User: The target is a gamma-glutamylcyclotransferase family protein from Rhizobium rhizogenes.

Target sequence: MILVVRREIPQMNHDNQIVFVYGTLKRGFANHDILTNARYAGTAVTMDPYPLIISESWNVPVVVDEVGSGYRVEGELFSVPLLDLKIMDEFEDVGRTQGYIRKRIVVEIVSGDQLTAWIYMKLREQIGQIKSDFLRAYPAINDYVPESLRGTA

Starting binder: QRDDLEYYIDAFQNAEDPEDAISAFRKLLEFIRENGLDEEFEYSPEFQELLRRFRYYWKNKKYFRRRR

Folding the sequences together gives this model.
């Protein structure tokens, strides 16, 4: 059958975008304040597993676009206005050398419902040798080095 | 409407430090949303330049705050 049964995934409306964040953009984390105009929309986990690693130089949490490895990543959903998504793209260096990519994935919320959300991740080729364990969640106690401090060493 | 928009753009572009610039940019975005202008700005070259300027202030805000 061309169509058996389709589970309709709730779609982001064209006015607001749903973003899944797993790292320093989470509530109470170092860079959350860039999301001032965003609305918290609860916790979620990725439907598919991905590697969530900690980069060595600056202890940056990174989800790697290598579906099927690692764990279902735990994170938070935010509803962001359309132009605020562009701010996030600039913050994540989308389109710049070594910047994040932004893609759509499916996440599962507490109710068990699925929805499509944006995520910022890096391609496998952007990542060197992975030496850390894969994580389910980025911990509140961490050694993250904010970008403003990276030039003082 | 356009005169009000230019006011918010000018406030952002004339800000002297990162905290004022960031606050002014957020007010500009709020004005854009309240007036339904989001789609007009999404891919505009002018908005992309404002974003690059915002990124500069955001990335450097701690250097400007060292005096405290």
């Amino acid at each position: 059958m061309i169509l058996v049964v389709r589970r309709e995934i709730p779609q982001m409306n064209h006015d607001n975008q749903i973003v899944f964040v797993y790292g320093t953009l989470k509530r109470g984390f170092a860079n959350h304040d860039i999301l001032t105009n965003a609305r918290y929309a609860g916790t979620a986990v990725t439907m598919d597993p991905y590697p969530l690693i900690i980069s060595e130089s600056w202890n940056v949490p990174v989800v790697v676009d290598e579906v099927g490895s690692g764990y279902r990543v735990e994170g938070e959903l935010f509803s962001v206005p359309l132009l605020d998504l562009k701010i996030m793209d600039e913050f994540e260096d989308v389109g710049r050398t070594q910047g994040y990519i932004r893609k759509r994935i499916v996440v599962e919320i507490v109710s068990g419902d699925q929805l499509t959300a944006w995520i910022y991740m890096k391609l496998r080729e952007q990542i060197g040798q992975i030496k850390s364990d894969f994580l389910r969640a980025y911990p509140a106690i961490n050694d993250y080095v904010p970008e403003s401090l990276r030039g003082t060493a | 409407q356009r005169d009000d928009l230019e006011y918010y753009i000018d406030a952002f572009q004339n800000a002297e430090d990162p905290e004022d610039a960031i606050s002014a940019f957020r007010k500009l975005l709020e004005f854009i949303r309240e007036n339904g202008l989001d789609e007009e700005f999404e891919y505009s070259p002018e908005f992309q330049e404002l974003l690059r300027r915002f990124r500069y202030y955001w990335k450097n805000k701690k250097y400007f705050r060292r005096r405290r």

Model: All structures and binding outcomes here are computed, and none has been tested by experiment.

User: For the first step, is Glu42 to Asp in the binder affinity-enhancing, affinity-reducing or neutral?

Model: Affinity-reducing, by prediction, so the start remains the running best. Glu42, in the binder's third helix, rests against the target's Leu82 and Lys86. Asp keeps the charge on a shorter side chain, but the variant has no reliable pose, so contacts cannot explain the drop.

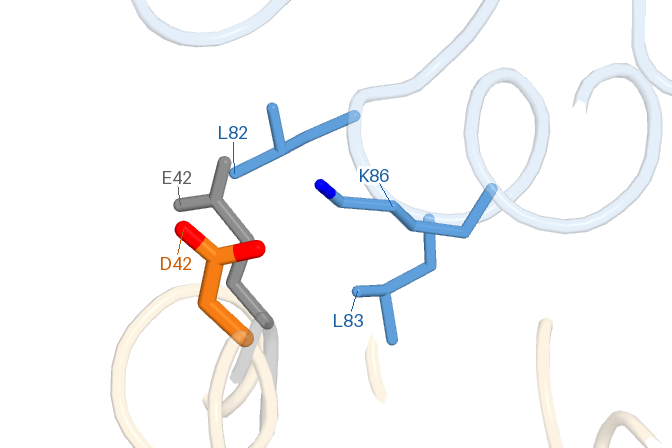
Glu42 to Asp, laid onto the earlier pose near target Leu82, Leu83 and Lys86, with the old side chain gray, the new one orange and target residues blue. Only one of the repeated predictions is pictured each time, with dashes for its possible hydrogen bonds; some don't hold up in repeat predictions, and the text doesn't count them.

User: With Lys62 to Leu, would the complex be more or less stable?

Model: About equally stable in the model, and the edit is not kept. Lys62, in a binder loop, has no lasting target contact. Leu reaches the target's Leu149 and binder Lys59 meets target Phe91, but binder Lys61 loses its salt bridge to target Asp33. These changes may cancel.

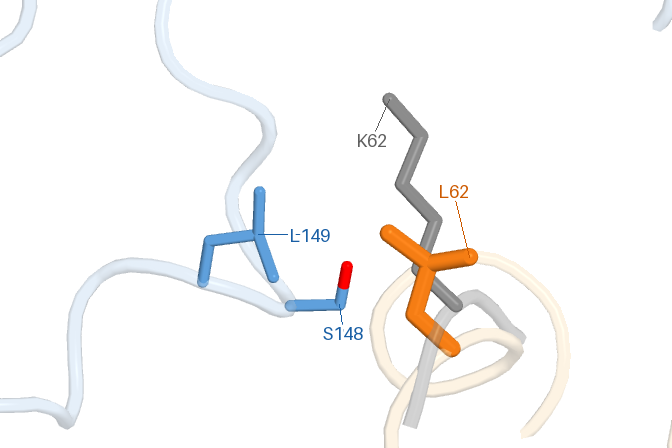
Lys62 to Leu near target Ser148 and Leu149, with the old binder laid onto the new pose.

User: Does Phe47 to Leu compromise recognition of the target?

Model: Yes, predicted recognition suffers, so Phe stays. From the binder's fourth helix it lies against the target's Leu83. With Leu, no dependable pose emerges. The larger ring may be needed to cover that hydrophobic spot or to support the binder's fold.

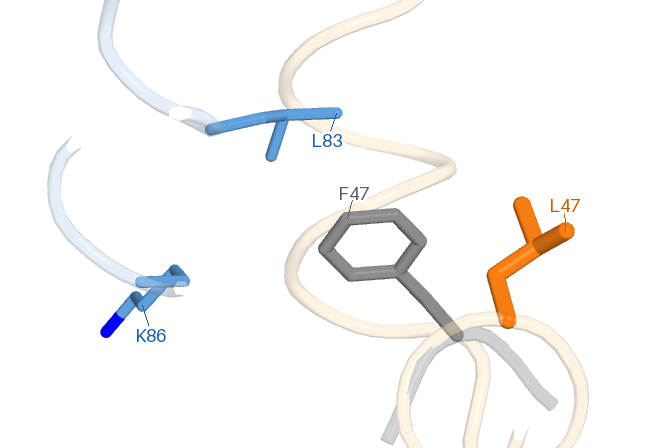
Phe47 to Leu, laid onto the earlier pose near target Leu83 and Lys86.

User: Should I prioritize Asp38 to Phe when choosing binders to make?

Model: No, predicted binding falls, and the running best stands. Asp38, in the third helix, only grazes the target's Leu82 and Leu83. A ring might seem to suit those leucines, but the variant cannot be placed with confidence, and the cause is unclear.

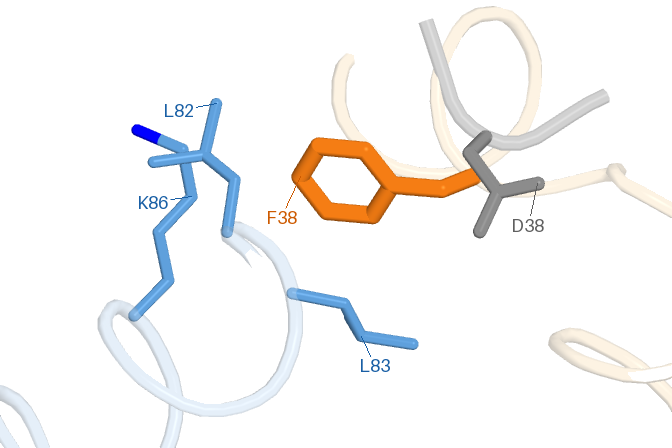
Asp38 to Phe near target Leu82, Leu83 and Lys86.

User: Is the effect of Leu51 to Ile on affinity enhancing, neutral or detrimental?

Model: Strongly enhancing in the prediction, and this becomes the running best. Both side chains, in the fourth helix, touch the target's Lys86, Ile87 and Glu90, but the pose moves. Hydrogen bonds appear from binder Glu39, Gln48 and the Glu42 backbone to target His14, Glu90 and Lys86, respectively. Binder Glu42 and Arg55 lose packing against target Lys86 and Arg96. Ile branches closer to the backbone than Leu, which may seat the helix more favorably.

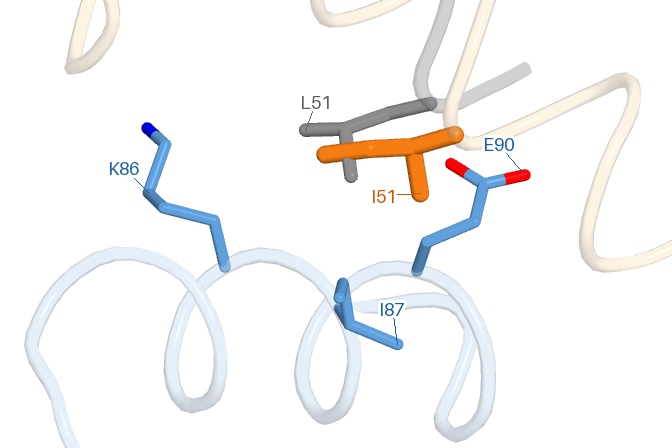
Leu51 to Ile near target Lys86, Ile87 and Glu90.

User: How would you classify Glu42 to Arg?

Model: As strongly affinity-reducing in the model, so it is dropped. Arg keeps the packing on target Leu82 and the backbone hydrogen bond to target Lys86, but the binder shifts. Its Trp58 and Lys59 gain contacts with target Asn31 and Ser148, while its Ile32, Glu39 and Phe54 lose target Leu83, His14 and Phe91. A long, positive side chain may sit poorly beside that lysine.

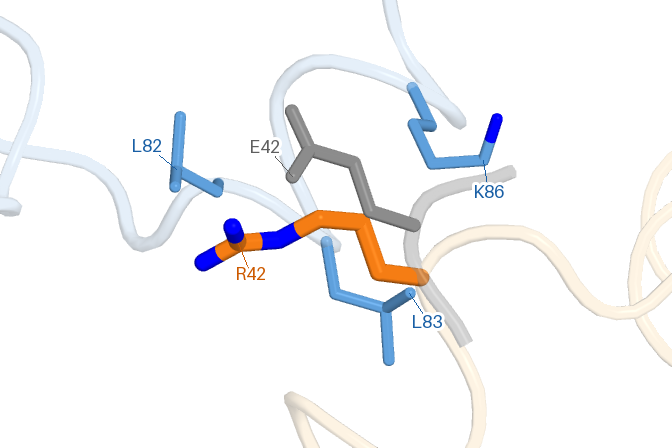
Glu42 to Arg near target Leu82, Leu83 and Lys86.

User: Would Glu42 to Ala make the complex more or less stable?

Model: More stable, as computed, and it joins Ile51 in the running best. Ala packs against both Leu82 and Lys86 of the target, though the backbone hydrogen bond goes. Binder Arg55 gains a salt bridge to target Glu147, and binder Glu39 lets go of target His14. Given the Asp and Arg results, this close approach seems to suit a small, uncharged, helix-friendly residue.

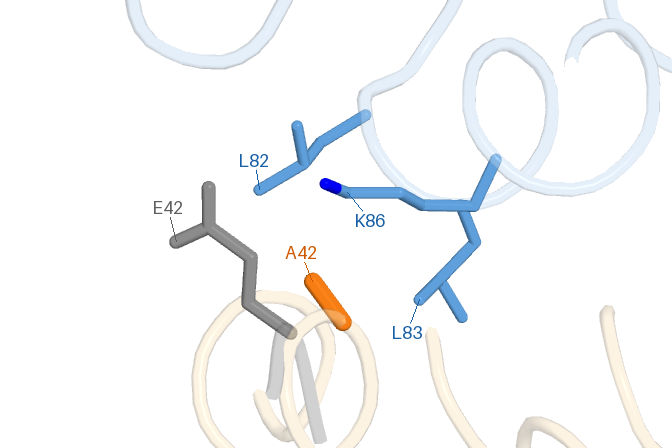
Glu42 to Ala near target Leu82, Leu83 and Lys86.

User: Does Glu39 to Arg compromise recognition?

Model: No, predicted recognition is about the same, and the edit is left out. Glu39, in the third helix, merely brushes target Leu82, whereas Arg lies against target Asp15. The pose shifts, taking binder Ala42 off target Lys86 and costing binder Arg55 and Lys59 contacts with target Glu147, which may offset any gain.

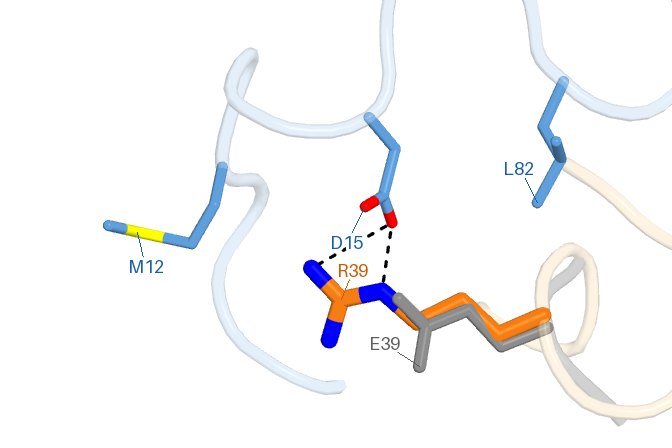
Glu39 to Arg near target Met12, Asp15 and Leu82, with the old binder laid onto the new pose.

User: Is Phe25 to Met worth prioritizing?

Model: No, predicted binding falls sharply, so Phe remains. Both residues touch target Ile87 from the second helix, but with Met the binder moves. Its Phe47 and Lys61 pick up target Ile87 and Ser148, while its Gln48 and Arg55 lose a hydrogen bond and a salt bridge to target Glu90. The rigid ring may brace the helices in a way that flexible Met cannot.

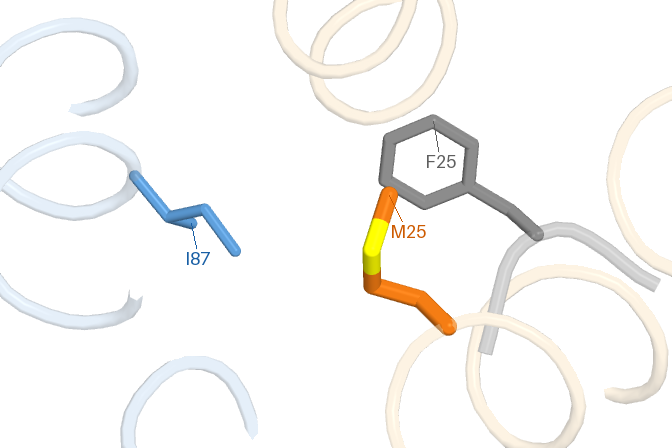
Phe25 to Met beside target Ile87.

User: Is Arg55 to Gln enhancing, neutral or detrimental?

Model: Detrimental to predicted affinity, and not kept. Arg55, in the fourth helix, forms salt bridges with the target's Glu90, Asp93 and Glu147, though it sits near the target's positive Arg96. Gln retains the packing on target Glu90 and Phe91 and a hydrogen bond to the Glu90 backbone, but gives up the bridges. Binder Arg52 now pairs with target Glu90, and binder Ala42 leaves target Lys86. Gln seems to offer little in return for what it removes.

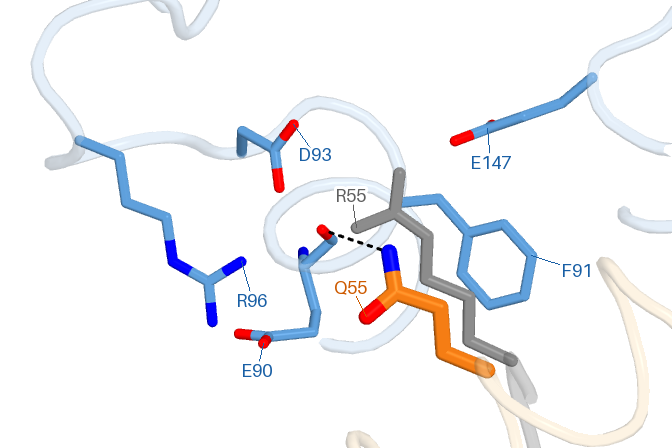
Arg55 to Gln near target Glu90, Phe91, Asp93, Arg96 and Glu147.

User: Which class does Leu29 to Phe fall into?

Model: Strongly affinity-reducing, by prediction, so the running best is unchanged. Leu29, in the second helix, nestles against the target's Leu83 and Ile87. The Phe variant has no trustworthy pose. Its ring is also hydrophobic, but may be too bulky for this space.

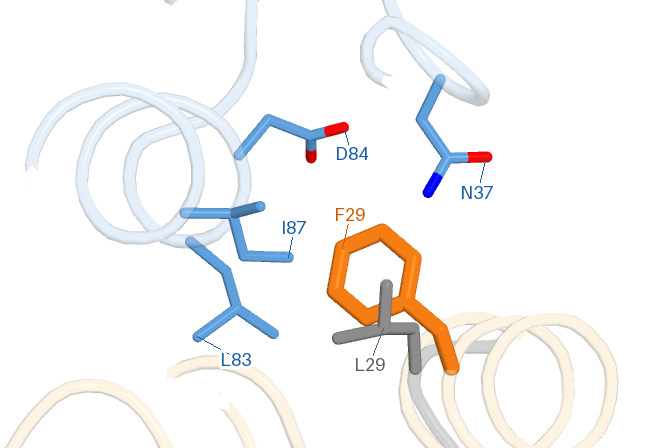
Leu29 to Phe near target Asn37, Leu83, Asp84 and Ile87.

User: What would Trp58 to Gln do to the stability of the complex?

Model: The modelled complex is much less stable, so Trp stays. Its broad ring, in the fourth helix, covers the target's Asp33, Ile34 and Phe91. Gln only skims the first two and misses Phe91, probably leaving a hydrophobic patch uncovered.

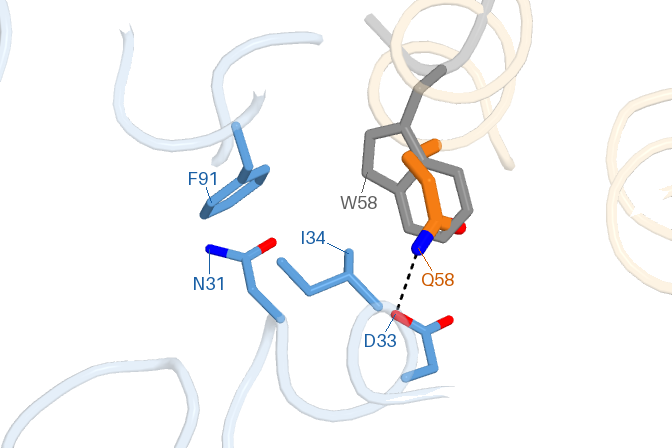
Trp58 to Gln near target Asn31, Asp33, Ile34 and Phe91.

User: Does Leu29 to Ala compromise recognition?

Model: Yes, recognition is predicted to weaken, and the edit is dropped. Ala loses the packing on target Leu83 and Ile87, making only a backbone hydrogen bond to target Asn37. In the shifted pose, binder Arg26 and Asp38 gain contacts, while binder Ala42 loses target Lys86 and binder Arg55 loses its bridge to target Glu90. Taken with Phe, this suggests the site needs a medium-sized hydrophobic residue.

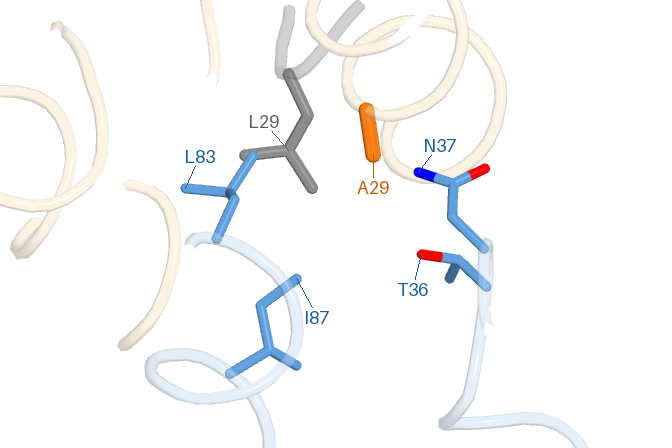
Leu29 to Ala near target Thr36, Asn37, Leu83 and Ile87.

User: Should I prioritize Arg55 to Val?

Model: Yes, predicted binding rises, and Val55 enters the running best. Val keeps the packing on target Glu90 and Phe91 without Arg's hydrogen bond, salt bridges or likely repulsion from target Arg96. As the pose adjusts, binder Leu29 gains target Thr36 and Asn37, and binder Arg33 hydrogen bonds to target Asn16. Binder Phe25, Gln48 and Phe54 lose target Ile87, Glu90 and Phe91, respectively. Gln also removes the charge yet fares worse, so the benefit probably comes from Val's compact, nonpolar shape.

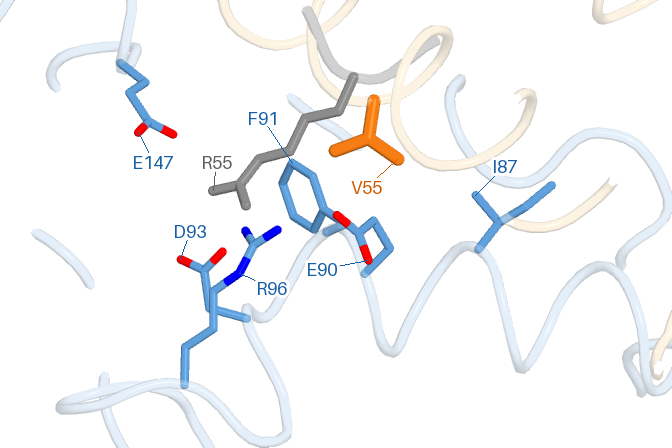
Arg55 to Val near target Ile87, Glu90, Phe91, Asp93, Arg96 and Glu147.

User: On this running best, is Glu39 to Arg enhancing, neutral or detrimental?

Model: Neutral in the prediction, so it is not adopted. Glu39 now has no consistent target contact. Arg forms a salt bridge with target Asp15, but binder Arg33 loses its hydrogen bond to target Asn16, apparently an even trade.

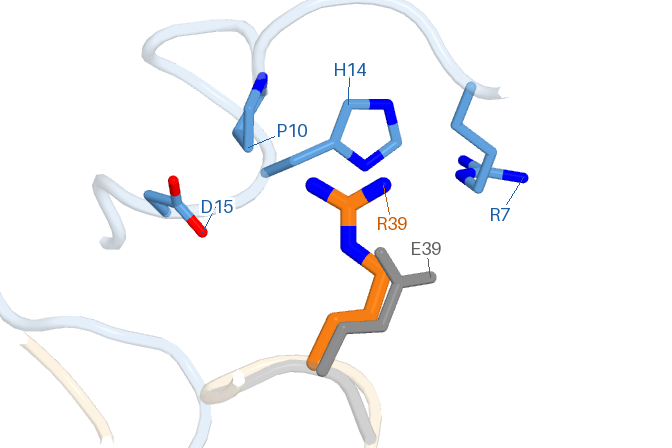
Glu39 to Arg near target Arg7, Pro10, His14 and Asp15.

User: How does Arg67 to Leu affect affinity?

Model: It is computed to be neutral, and Arg stays. This position lies in the binder's tail, where neither residue makes a lasting contact with the target.

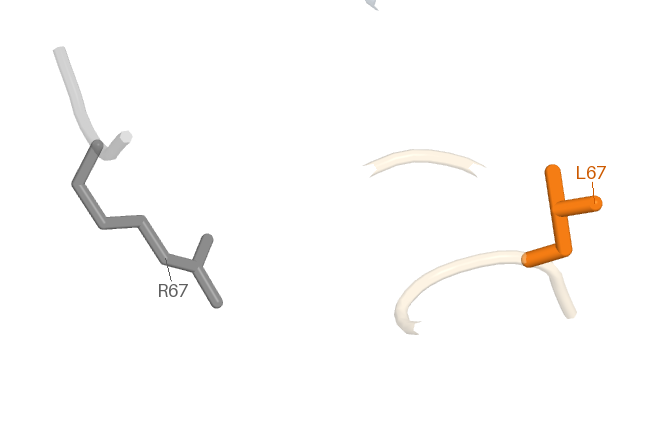
Arg67 to Leu, with the old binder laid onto the new pose and no target residue close enough to draw.

User: Would Phe54 to Asn leave the complex more or less stable?

Model: About equally stable in the model, so the running best holds. Phe54, in the fourth helix, rests on the target's Ile34 and Ile87, and Asn keeps neither contact. Binder Arg52 is no longer near the like-charged target Arg96, which might compensate, but the contacts do not fully explain the tolerance.

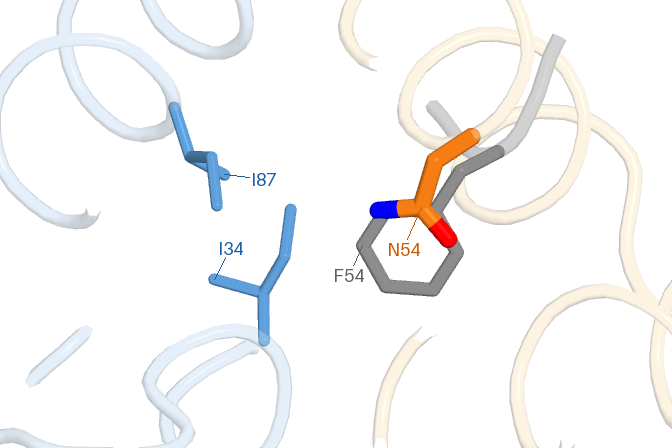
Phe54 to Asn near target Ile34 and Ile87.

User: Which design is best overall, and what does this target want from a binder?

Model: The best carries Leu51 to Ile, Glu42 to Ala and Arg55 to Val. Its interface is confidently modelled, and it is predicted to bind far better than the start.

Final binder: QRDDLEYYIDAFQNAEDPEDAISAFRKLLEFIRENGLDEEFAYSPEFQELIRRFVYYWKNKKYFRRRR

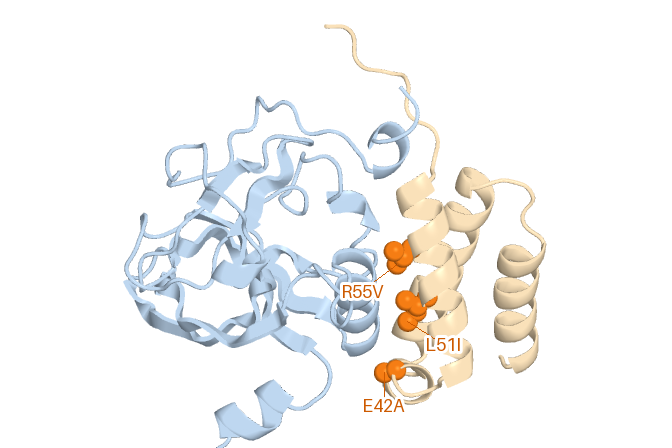
The whole final complex, with the target pale blue, the binder pale orange and side chains that differ from the start as orange spheres.

The predictions favor well-fitted hydrophobic side chains along the target's Leu82 to Phe91 stretch and at its Ile34. On the binder, that means medium-sized Leu29 against target Leu83 and Ile87, aromatic Phe47 against target Leu83, and large Trp58 over target Ile34 and Phe91. Binder Phe25 is also worth keeping, perhaps as structural support, since it no longer packs on the target.

Where the binder approaches the target's Lys86 and Glu90, the predictions favor compact, nonpolar residues: Ala at 42, and branched Ile and Val at 51 and 55. Polar contacts surround this core, including binder Arg26 with target Asp33 and binder Lys59 with target Asp93 and Glu147, though no edit tests those two residues.

The predictions argue against charged residues at binder position 42, Phe at 38, Gln at 55, enlarging or shrinking Leu29, and giving up the rings at 25, 47 and 58. The edits tried at 39, 54, 62 and 67 make little difference, so neither an added salt bridge nor a lost hydrophobic contact is enough by itself to forecast binding.